How does a nanobody hold a surface where charged side chains, exposed backbone and small hydrophobic patches lie side by side? Covering the greasy parts is favorable, but each polar group stripped of water needs a new partner. This is the problem posed by a DUF1488 domain-containing protein from the Sinorhizobium/Ensifer group.

Target sequence: MTKKLDWIVSAAVRYHGVTFSVPRPGRHDEILRPLYQLNAAAAVNGEEGFLTRTGHFLDRREAKRLAVEAGQFRKSARPETDELYTEDLW

Starting nanobody: QVQLQESGGGLVQPGGSLRLSCAASGDTSRIRSFGWYRQAPGHQRELVAVKRSSGFEIYTESVKGRFTISRDNARKMVYLQMNSLKPEDTAVYYCNALPYYRSGYNPDDYGYWGQGTQVTVSS

The predicted pose of the binder on its target:
């Protein structure tokens, strides 16, 4: 069987090269809430995105392209944009 | 390029309410969060509230339960509802928008700022 090489597995936030994540079906608020208590600057300024199976961080636009290519994108009530949200996945 | 314009400041008695508005213009498609900051004379600018693109809201401790940040994406508006105002809330309030950046991004860069609106709480 042909297997896809990479796909989205986690919601993630990146700050100064450090990635914080929660696996599906987790959402970004599950990262940001405790992060604010530990490092407020990371919760305020950190980059919301996604983590892939192979360990890469992708911003919402990069992640949207991958999710579509990997067959993970699901049509939802959200207006479709070039950005991926967890509602589009799980 | 994004431009931000605040409004709604003014003089109010302790316990009163104000609603600040921030009109965003230009290309807002690459904005990842909006926020409100304030600066009182002799103090550094401080965080008041931030709304992340995920919908997560951050408030500084002194305003929790009294202030609410909200967005109207269709009208490109950001609001700060301020209830139960105290003299300590007196400051110039600034709207802020943080854009997306990719590799090489310095997350301590601040994006776009408005000119500020004065809020004065005094008896």
């Amino acid at each position: 069987m042909t297997k896809k090489l990479d796909w989205i597995v986690s919601a993630a936030v990146r700050y100064h090269g450090v990635t914080f994540s929660v696996p599906r079906p987790g959402r970004h608020d599950e990262i940001l809430r405790p992060l604010y208590q530990l490092n407020a600057a990371a919760a305020v300024n950190g980059e919301e995105g996604f983590l892939t199976r192979t360990g890469h961080f992708l911003d919402r636009r990069e992640a949207k392209r991958l999710a579509v290519e990997a067959g993970q994108f699901r049509k939802s009530a959200r207006p479709e944009t070039d950005e991926l949200y967890t509602e589009d996945l799980w | 390029q994004v431009q931000l314009q605040e409004s709604g400041g003014g003089l109010v008695q302790p316990g009163g309410s104000l609603r600040l508005s921030c009109a965003a213009s230009g290309d807002t498609s690459r904005i990842r969060s909006f926020g409100w900051y304030r600066q009182a004379p002799g103090h550094q600018r401080e965080l008041v509230a931030v709304k992340r693109s995920s919908g997560f809201e951050i408030y500084t401790e002194s305003v929790k339960g009294r202030f609410t940040i909200s967005r109207d994406n269709a009208r490109k508006m950001v609001y700060l509802q301020m209830n139960s105002l105290k003299p300590e809330d007196t400051a110039v309030y600034y709207c802020n928008a943080l854009p997306y950046y990719r590799s090489g991004y310095n997350p301590d860069d601040y994006g776009y700022w408005g000119q500020g609106t004065q809020v004065t709480v005094s008896s």

Every structure and outcome here expresses a prediction about the interface, and none is a laboratory measurement. Numbering is sequential along each chain, not by an antibody scheme. Residues belong to the binder unless assigned to the target. Each mutant is made from the current lead, initially the starting nanobody.

## Mutant 1

Problem: Would Arg52Pro+Ser53Gly+Arg102His+Pro107Ile hurt the predicted grip?

Solution: Yes, severely. No reliable pose emerges. In the lead, CDR2's Arg52 forms a salt bridge with target Glu48, Ser53 hydrogen-bonds to target Glu48 and Arg60, and CDR3's Pro107 rests against target Tyr15 and His16. Arg102 has no stable contact. Disrupting CDR2 is a plausible cause, but the mutations cannot be judged separately.

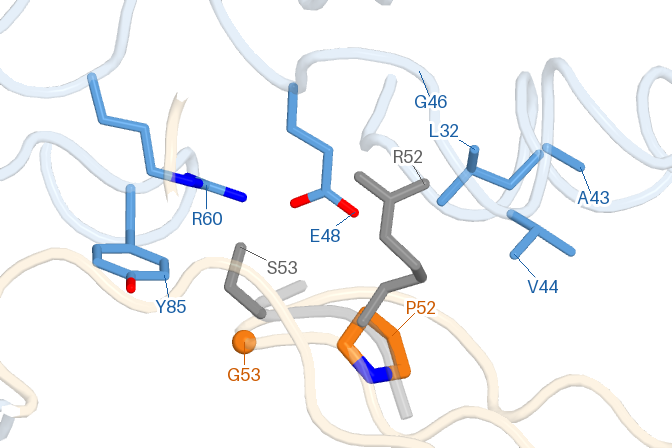
Arg52Pro and Ser53Gly are overlaid on the earlier pose near target Glu48 and Arg60, with old side chains gray, new ones orange and target residues blue. Throughout, dashed lines are the polar contacts of just the one model drawn; some don't hold up in repeat predictions, and the text doesn't count them.

## Mutant 2

Problem: Can Arg52Val alone out-bind the current lead in the prediction?

Solution: No, it falls far short, with no dependable pose. Besides its salt bridge, Arg52 lies against target Leu32 and hydrogen-bonds to the backbone of target Ala43, Val44 and Gly46. Valine lacks the reach, charge and side-chain donors for this network, which probably explains the loss.

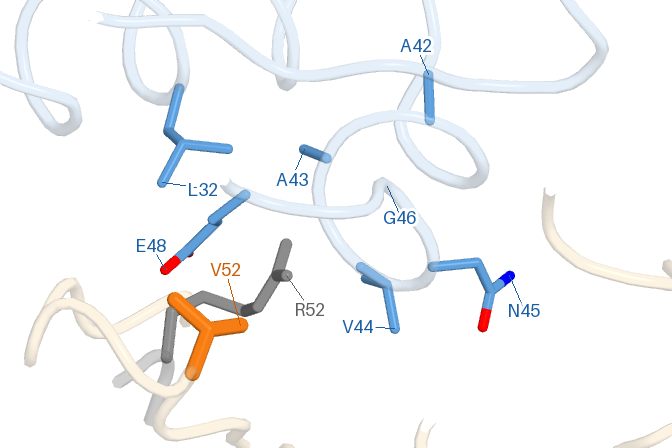
Arg52Val is shown with target Leu32, Ala43, Val44, Gly46 and Glu48.

## Mutant 3

Problem: Up, down or flat: predicted binding after Tyr105Ala?

Solution: Up, making this the current lead. Tyr105 in CDR3 hydrogen-bonds to the backbone of target Asn45, whereas alanine has no lasting contact. However, Tyr100, Tyr101 and Asp108 gain packing against target Arg61, Glu47 and Tyr15, respectively. Removing the ring may let the loop settle better.

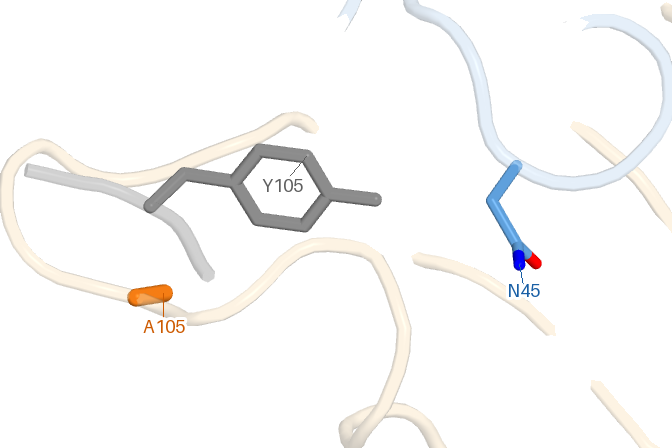
Tyr105Ala is shown beside target Asn45.

## Mutant 4

Problem: Is modelled binding lower or higher after Leu98Tyr+Pro107Thr?

Solution: Much lower. In CDR3, Leu98 grazes target Val44 and Asn45, and tyrosine only the latter. Threonine keeps proline's contact with target His16 but loses target Tyr15. Hydrogen bonds from Arg32 to target Gly46 and from Asp108 to target Tyr15 also disappear. Either mutation could be unsettling the loop.

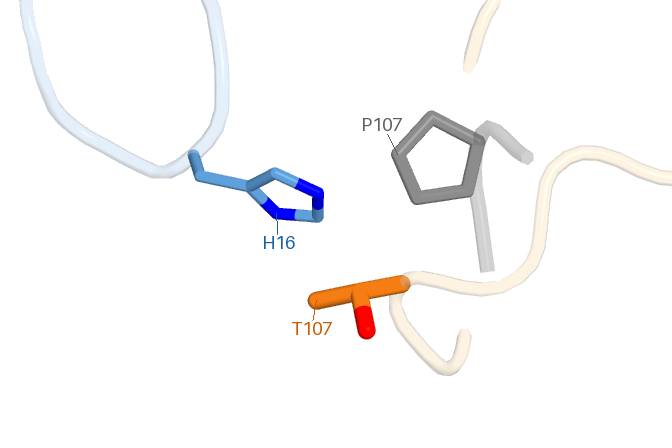
Pro107Thr is shown near target His16, with the old binder overlaid on the new pose.

## Mutant 5

Problem: Does Ile58Arg undermine the lead's predicted binding?

Solution: Yes, badly, leaving the pose uncertain. Ile58 in CDR2 nestles against target Tyr36, Ala43 and Val44. This hydrophobic patch suits a compact nonpolar side chain and probably offers little compensation for burying arginine's charge.

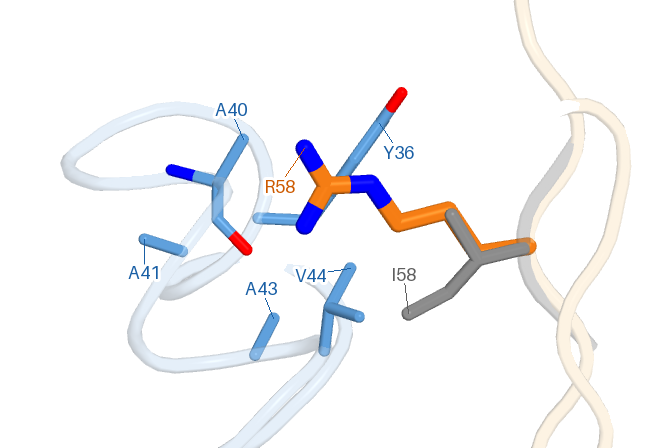
Ile58Arg is overlaid on the earlier pose near target Tyr36, Ala43 and Val44.

## Mutant 6

Problem: Would Ser53Pro loosen the binder's hold?

Solution: No, binding is predicted to hold steady, and the lead stays. In this lead, Ser53 leans on target Arg60, while proline also meets target Glu48. Leu47 gains contact with target Val44, but Arg32 loses its hydrogen bond to target Asn45. These changes may cancel.

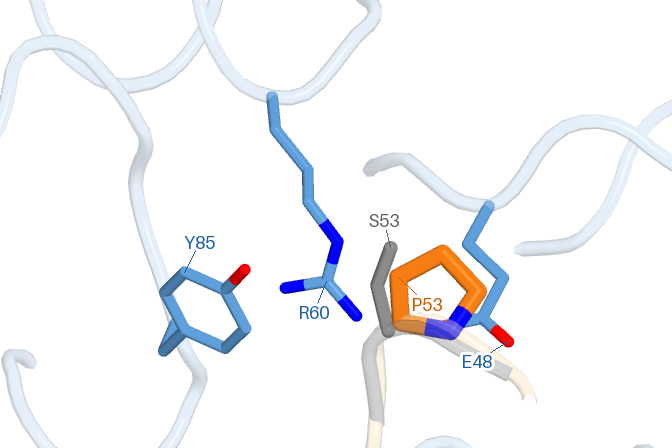
Ser53Pro is shown with target Glu48, Arg60 and Tyr85.

## Mutant 7

Problem: Can Ile31Phe+Tyr59Arg+Tyr101Arg+Asn106Phe beat the lead's computed binding?

Solution: No, it falls short. Tyr101's packing against target Glu47 dwindles with arginine, despite the opposite charges, and position 106 loses a faint contact with target His16. Position 31 stays unengaged, and 59 still skims target Tyr36. Arg30 gains a salt bridge to target Asp82, but Pro107 and Asp108 lose contacts with target Tyr15, which may matter more.

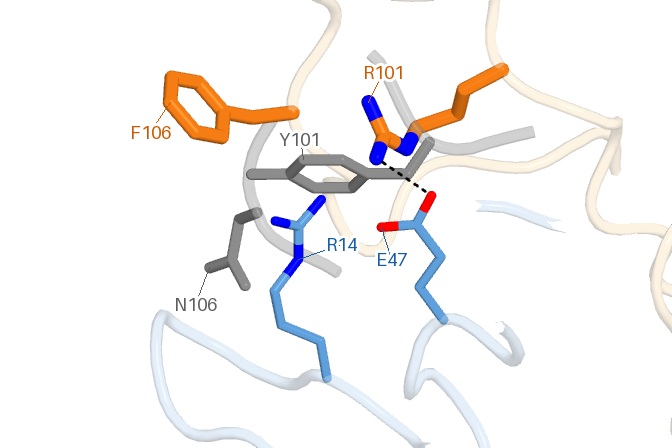
Tyr101Arg and Asn106Phe are shown near target Arg14 and Glu47, with the old binder overlaid on the new pose.

## Mutant 8

Problem: Up, down or flat: expected binding after Thr28Ile+Arg30Asn+Ser53Pro+Gly111Ala?

Solution: Up, and all four enter the current lead. In CDR1, Arg30 puts a positive charge near target Arg61, whereas neutral asparagine hydrogen-bonds to it. Proline again adds packing against target Glu48. Positions 28 and 111 have no stable contact before or after. Relieving repulsion plausibly helps, although its contribution is not isolated.

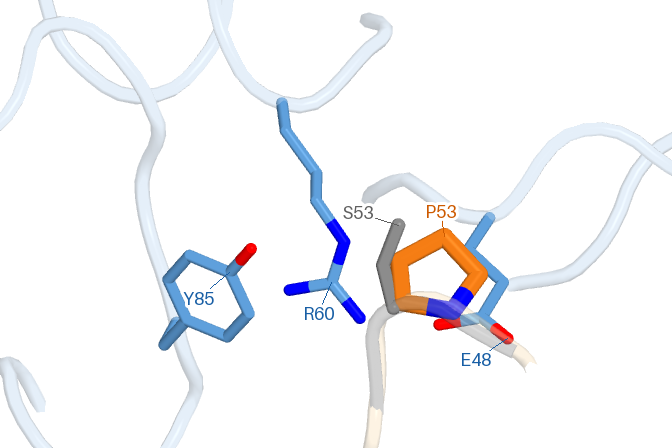
Ser53Pro appears beside target Glu48, Arg60 and Tyr85.

## Mutant 9

Problem: Is predicted binding lower or higher after Pro53Ser+Arg102Tyr?

Solution: Far lower. Position 53 trades target Glu48 and Arg60 for target Tyr85, while 102 remains unengaged. Over in CDR3, Pro107 leaves target Tyr15 and His16 for target Asn45, suggesting a disturbance across the interface.

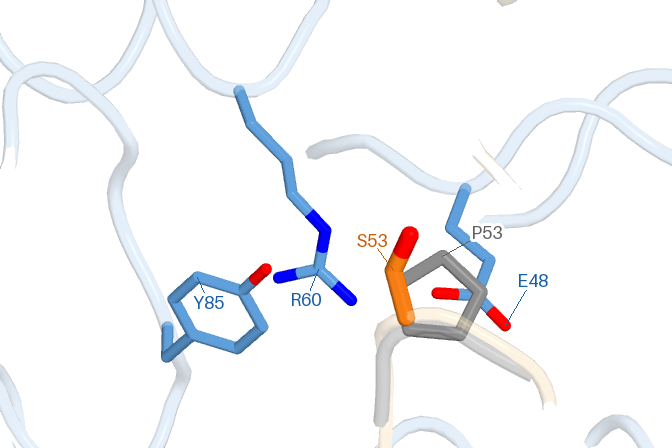
Pro53Ser is shown with target Glu48, Arg60 and Tyr85.

## Mutant 10

Problem: Does Pro53Ser alone undermine the lead's modelled binding?

Solution: Yes, greatly. Proline's packing gives way to glancing contacts with target Glu48, Arg60 and Tyr85, and Pro107 again loses target Tyr15 and His16. Proline's rigidity may hold CDR2 in a useful shape. Since the two residues tie in mutant 6, that benefit seems to depend on the surrounding sequence.

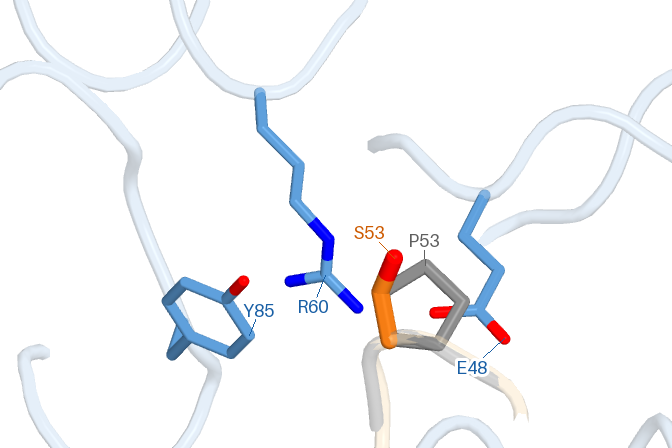
Pro53Ser appears beside target Glu48, Arg60 and Tyr85.

## Mutant 11

Problem: Would Pro53Thr+Leu98Tyr hurt the predicted grip?

Solution: Yes, sharply. Tyr98 sits more firmly against target Val44 and Asn45 than leucine does, but threonine keeps none of proline's contacts. Asn30, Arg32 and Arg52 also lose interactions with target Arg61, Gly46 and Leu32, respectively. A local gain can accompany wider losses.

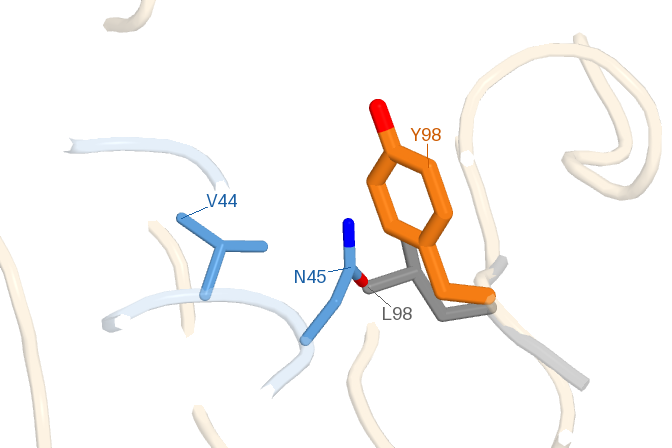
Leu98Tyr is shown near target Val44 and Asn45, with the old binder overlaid on the new pose.

## Mutant 12

Problem: Can Asp109Ser out-bind the current lead?

Solution: No, the prediction is a tie, so Asp109 stays. Neither side chain at this CDR3 position consistently reaches the target, suggesting that the charge contributes little.

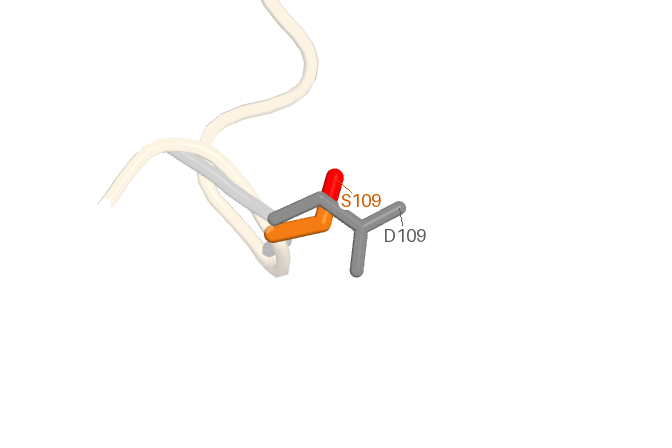
Asp109Ser is shown with no target residue close enough to draw.

## Mutant 13

Problem: Up, down or flat: computed binding after Phe34Met+Ser103Glu?

Solution: Up, and both join the current lead. Neither position 34 in CDR1 nor 103 in CDR3 has a stable target contact before or after, and Asn30 loses its hydrogen bond to target Arg61. The contacts do not explain this gain.

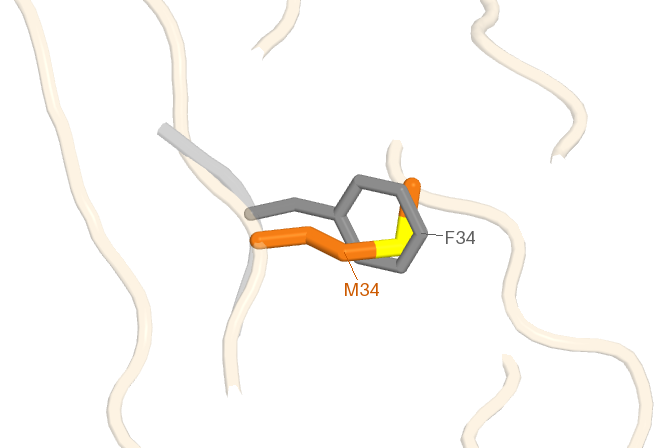
Phe34Met is shown with no target residue close enough to draw.

## Mutant 14

Problem: Is predicted binding lower or higher after Asp108Glu?

Solution: Neither; it is essentially the same, and Asp108 stays. Aspartate hydrogen-bonds to target Tyr15, His16 and Asn45, while the longer glutamate only brushes the first two. Those bonds may add little net benefit, perhaps because water can replace them.

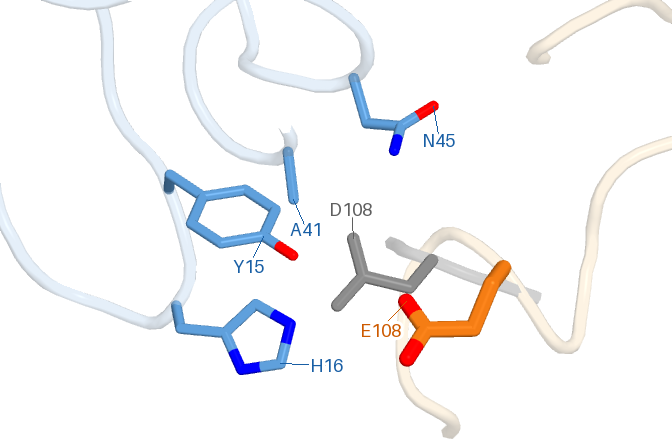
Asp108Glu is shown with target Tyr15, His16 and Asn45.

## Mutant 15

Problem: Does Arg32Ser+Pro107Tyr undermine what the lead does well?

Solution: No, it is predicted to keep pace, and the lead is unchanged. Serine gives up Arg32's hydrogen bonds to the backbone of target Asn45 and Gly46, and its packing against target Glu47. Tyr107 keeps proline's partners while packing against and hydrogen-bonding to that same glutamate. A CDR3 gain may offset a CDR1 loss.

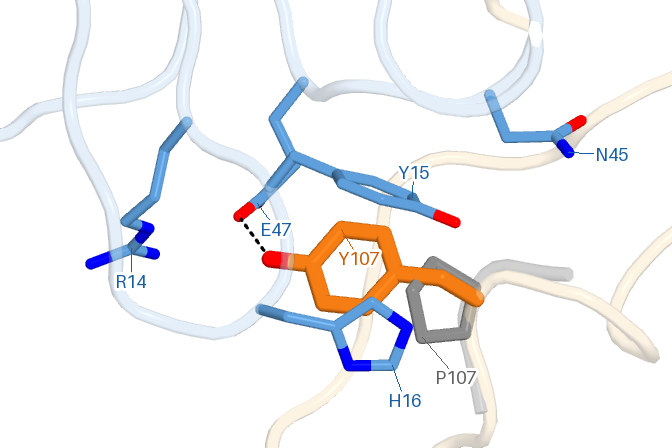
Pro107Tyr is shown with target Tyr15, His16 and Glu47.

## Mutant 16

Problem: Would Asn30Arg+Arg32Lys+Pro53Ile+Leu98Ser weaken the modelled hold?

Solution: Yes, drastically. Positions 30, 32 and 53 all disengage, removing Arg32's hydrogen bonds and Pro53's packing, and Ser98 only skims target Asn45, where leucine packs. The pose shifts: Tyr101 reaches target Tyr15 and His16, while Val50 and Arg52 lose packing against target Val44. No single mutation can be blamed.

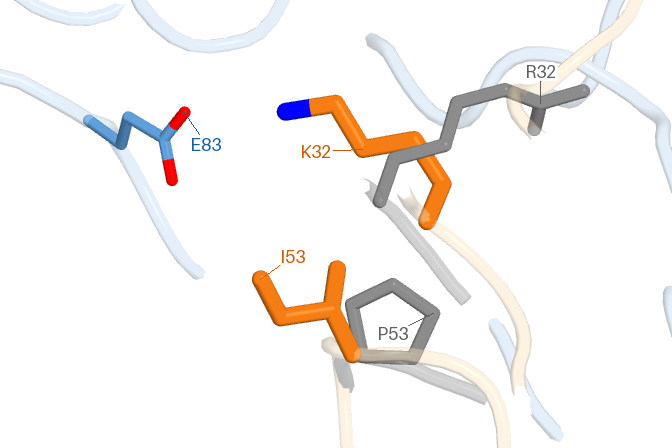
Arg32Lys and Pro53Ile are shown with target Glu83, with the old binder overlaid on the new pose.

## Mutant 17

Problem: Can Ser54Leu surpass the lead's predicted binding?

Solution: No, it falls far short and yields no trustworthy pose. Ser54 in CDR2 tucks against target His28 and hydrogen-bonds to target Glu48 through both backbone and side chain. Leucine removes the hydroxyl and probably crowds this polar space.

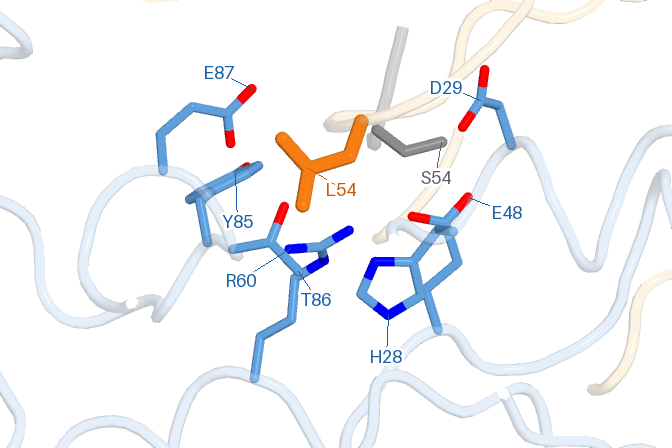
Ser54Leu is overlaid on the earlier pose near target His28, Asp29 and Glu48.

## Mutant 18

Problem: Up, down or flat: expected binding after Arg32Lys+Pro53Ser?

Solution: Down. Lysine keeps arginine's charge but loses its hydrogen bonds, merely grazing target Gly46 and Glu47. Serine again loosens the packing against target Glu48 and Arg60. A new backbone hydrogen bond from Ser29 to target Arg61 apparently cannot compensate. Lysine's share of the loss is unknown.

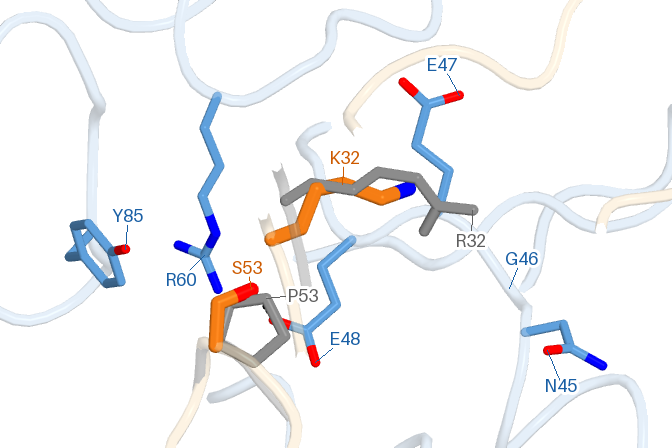
Pro53Ser and Arg32Lys are shown with target Gly46, Glu47, Glu48 and Arg60.

## What this target wants

The best design is mutant 13, predicted to bind far better than the start. It carries Thr28Ile+Arg30Asn+Phe34Met+Ser53Pro+Ser103Glu+Tyr105Ala+Gly111Ala.

Final sequence: QVQLQESGGGLVQPGGSLRLSCAASGDISNIRSMGWYRQAPGHQRELVAVKRPSGFEIYTESVKGRFTISRDNARKMVYLQMNSLKPEDTAVYYCNALPYYREGANPDDYAYWGQGTQVTVSS

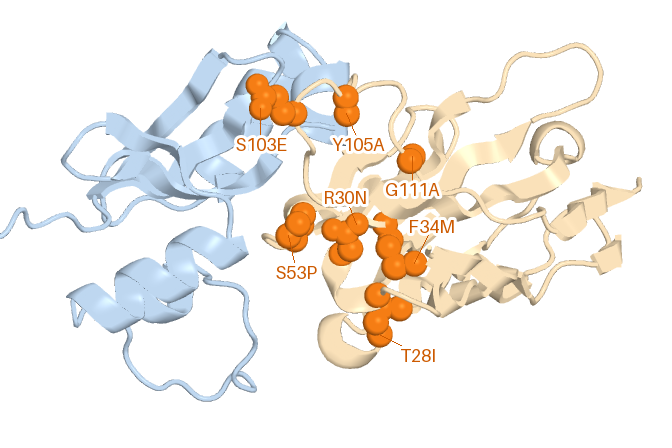
The final complex shows the target in pale blue and the binder in pale orange, with side chains that differ from the start as orange spheres.

The predictions favor an interface anchored by CDR2. Arginine at 52 links the target's backbone and Glu48, and a small hydroxyl-bearing serine at 54 engages the same glutamate. Proline at 53 is preferred in the later leads. Nonpolar Ile58 covers the patch around target Tyr36, and Phe56, never mutated, lies against target Asp29, Leu32 and Arg33.

Around this core, the predictions favor alanine over tyrosine at 105 and support a ring at 107 against target Tyr15 and His16. A neutral residue at 30 may help near target Arg61. Positions 108 and 109 tolerate the mutations tried, and Arg32 can give way to serine when Tyr107 accompanies it.

They disfavor shortening Arg52, adding greasy bulk at 54, putting a positive charge at 58 and returning Pro53 to serine. Mutants that pull position 107 away from target Tyr15 also fare poorly, so weigh every new contact against those it displaces.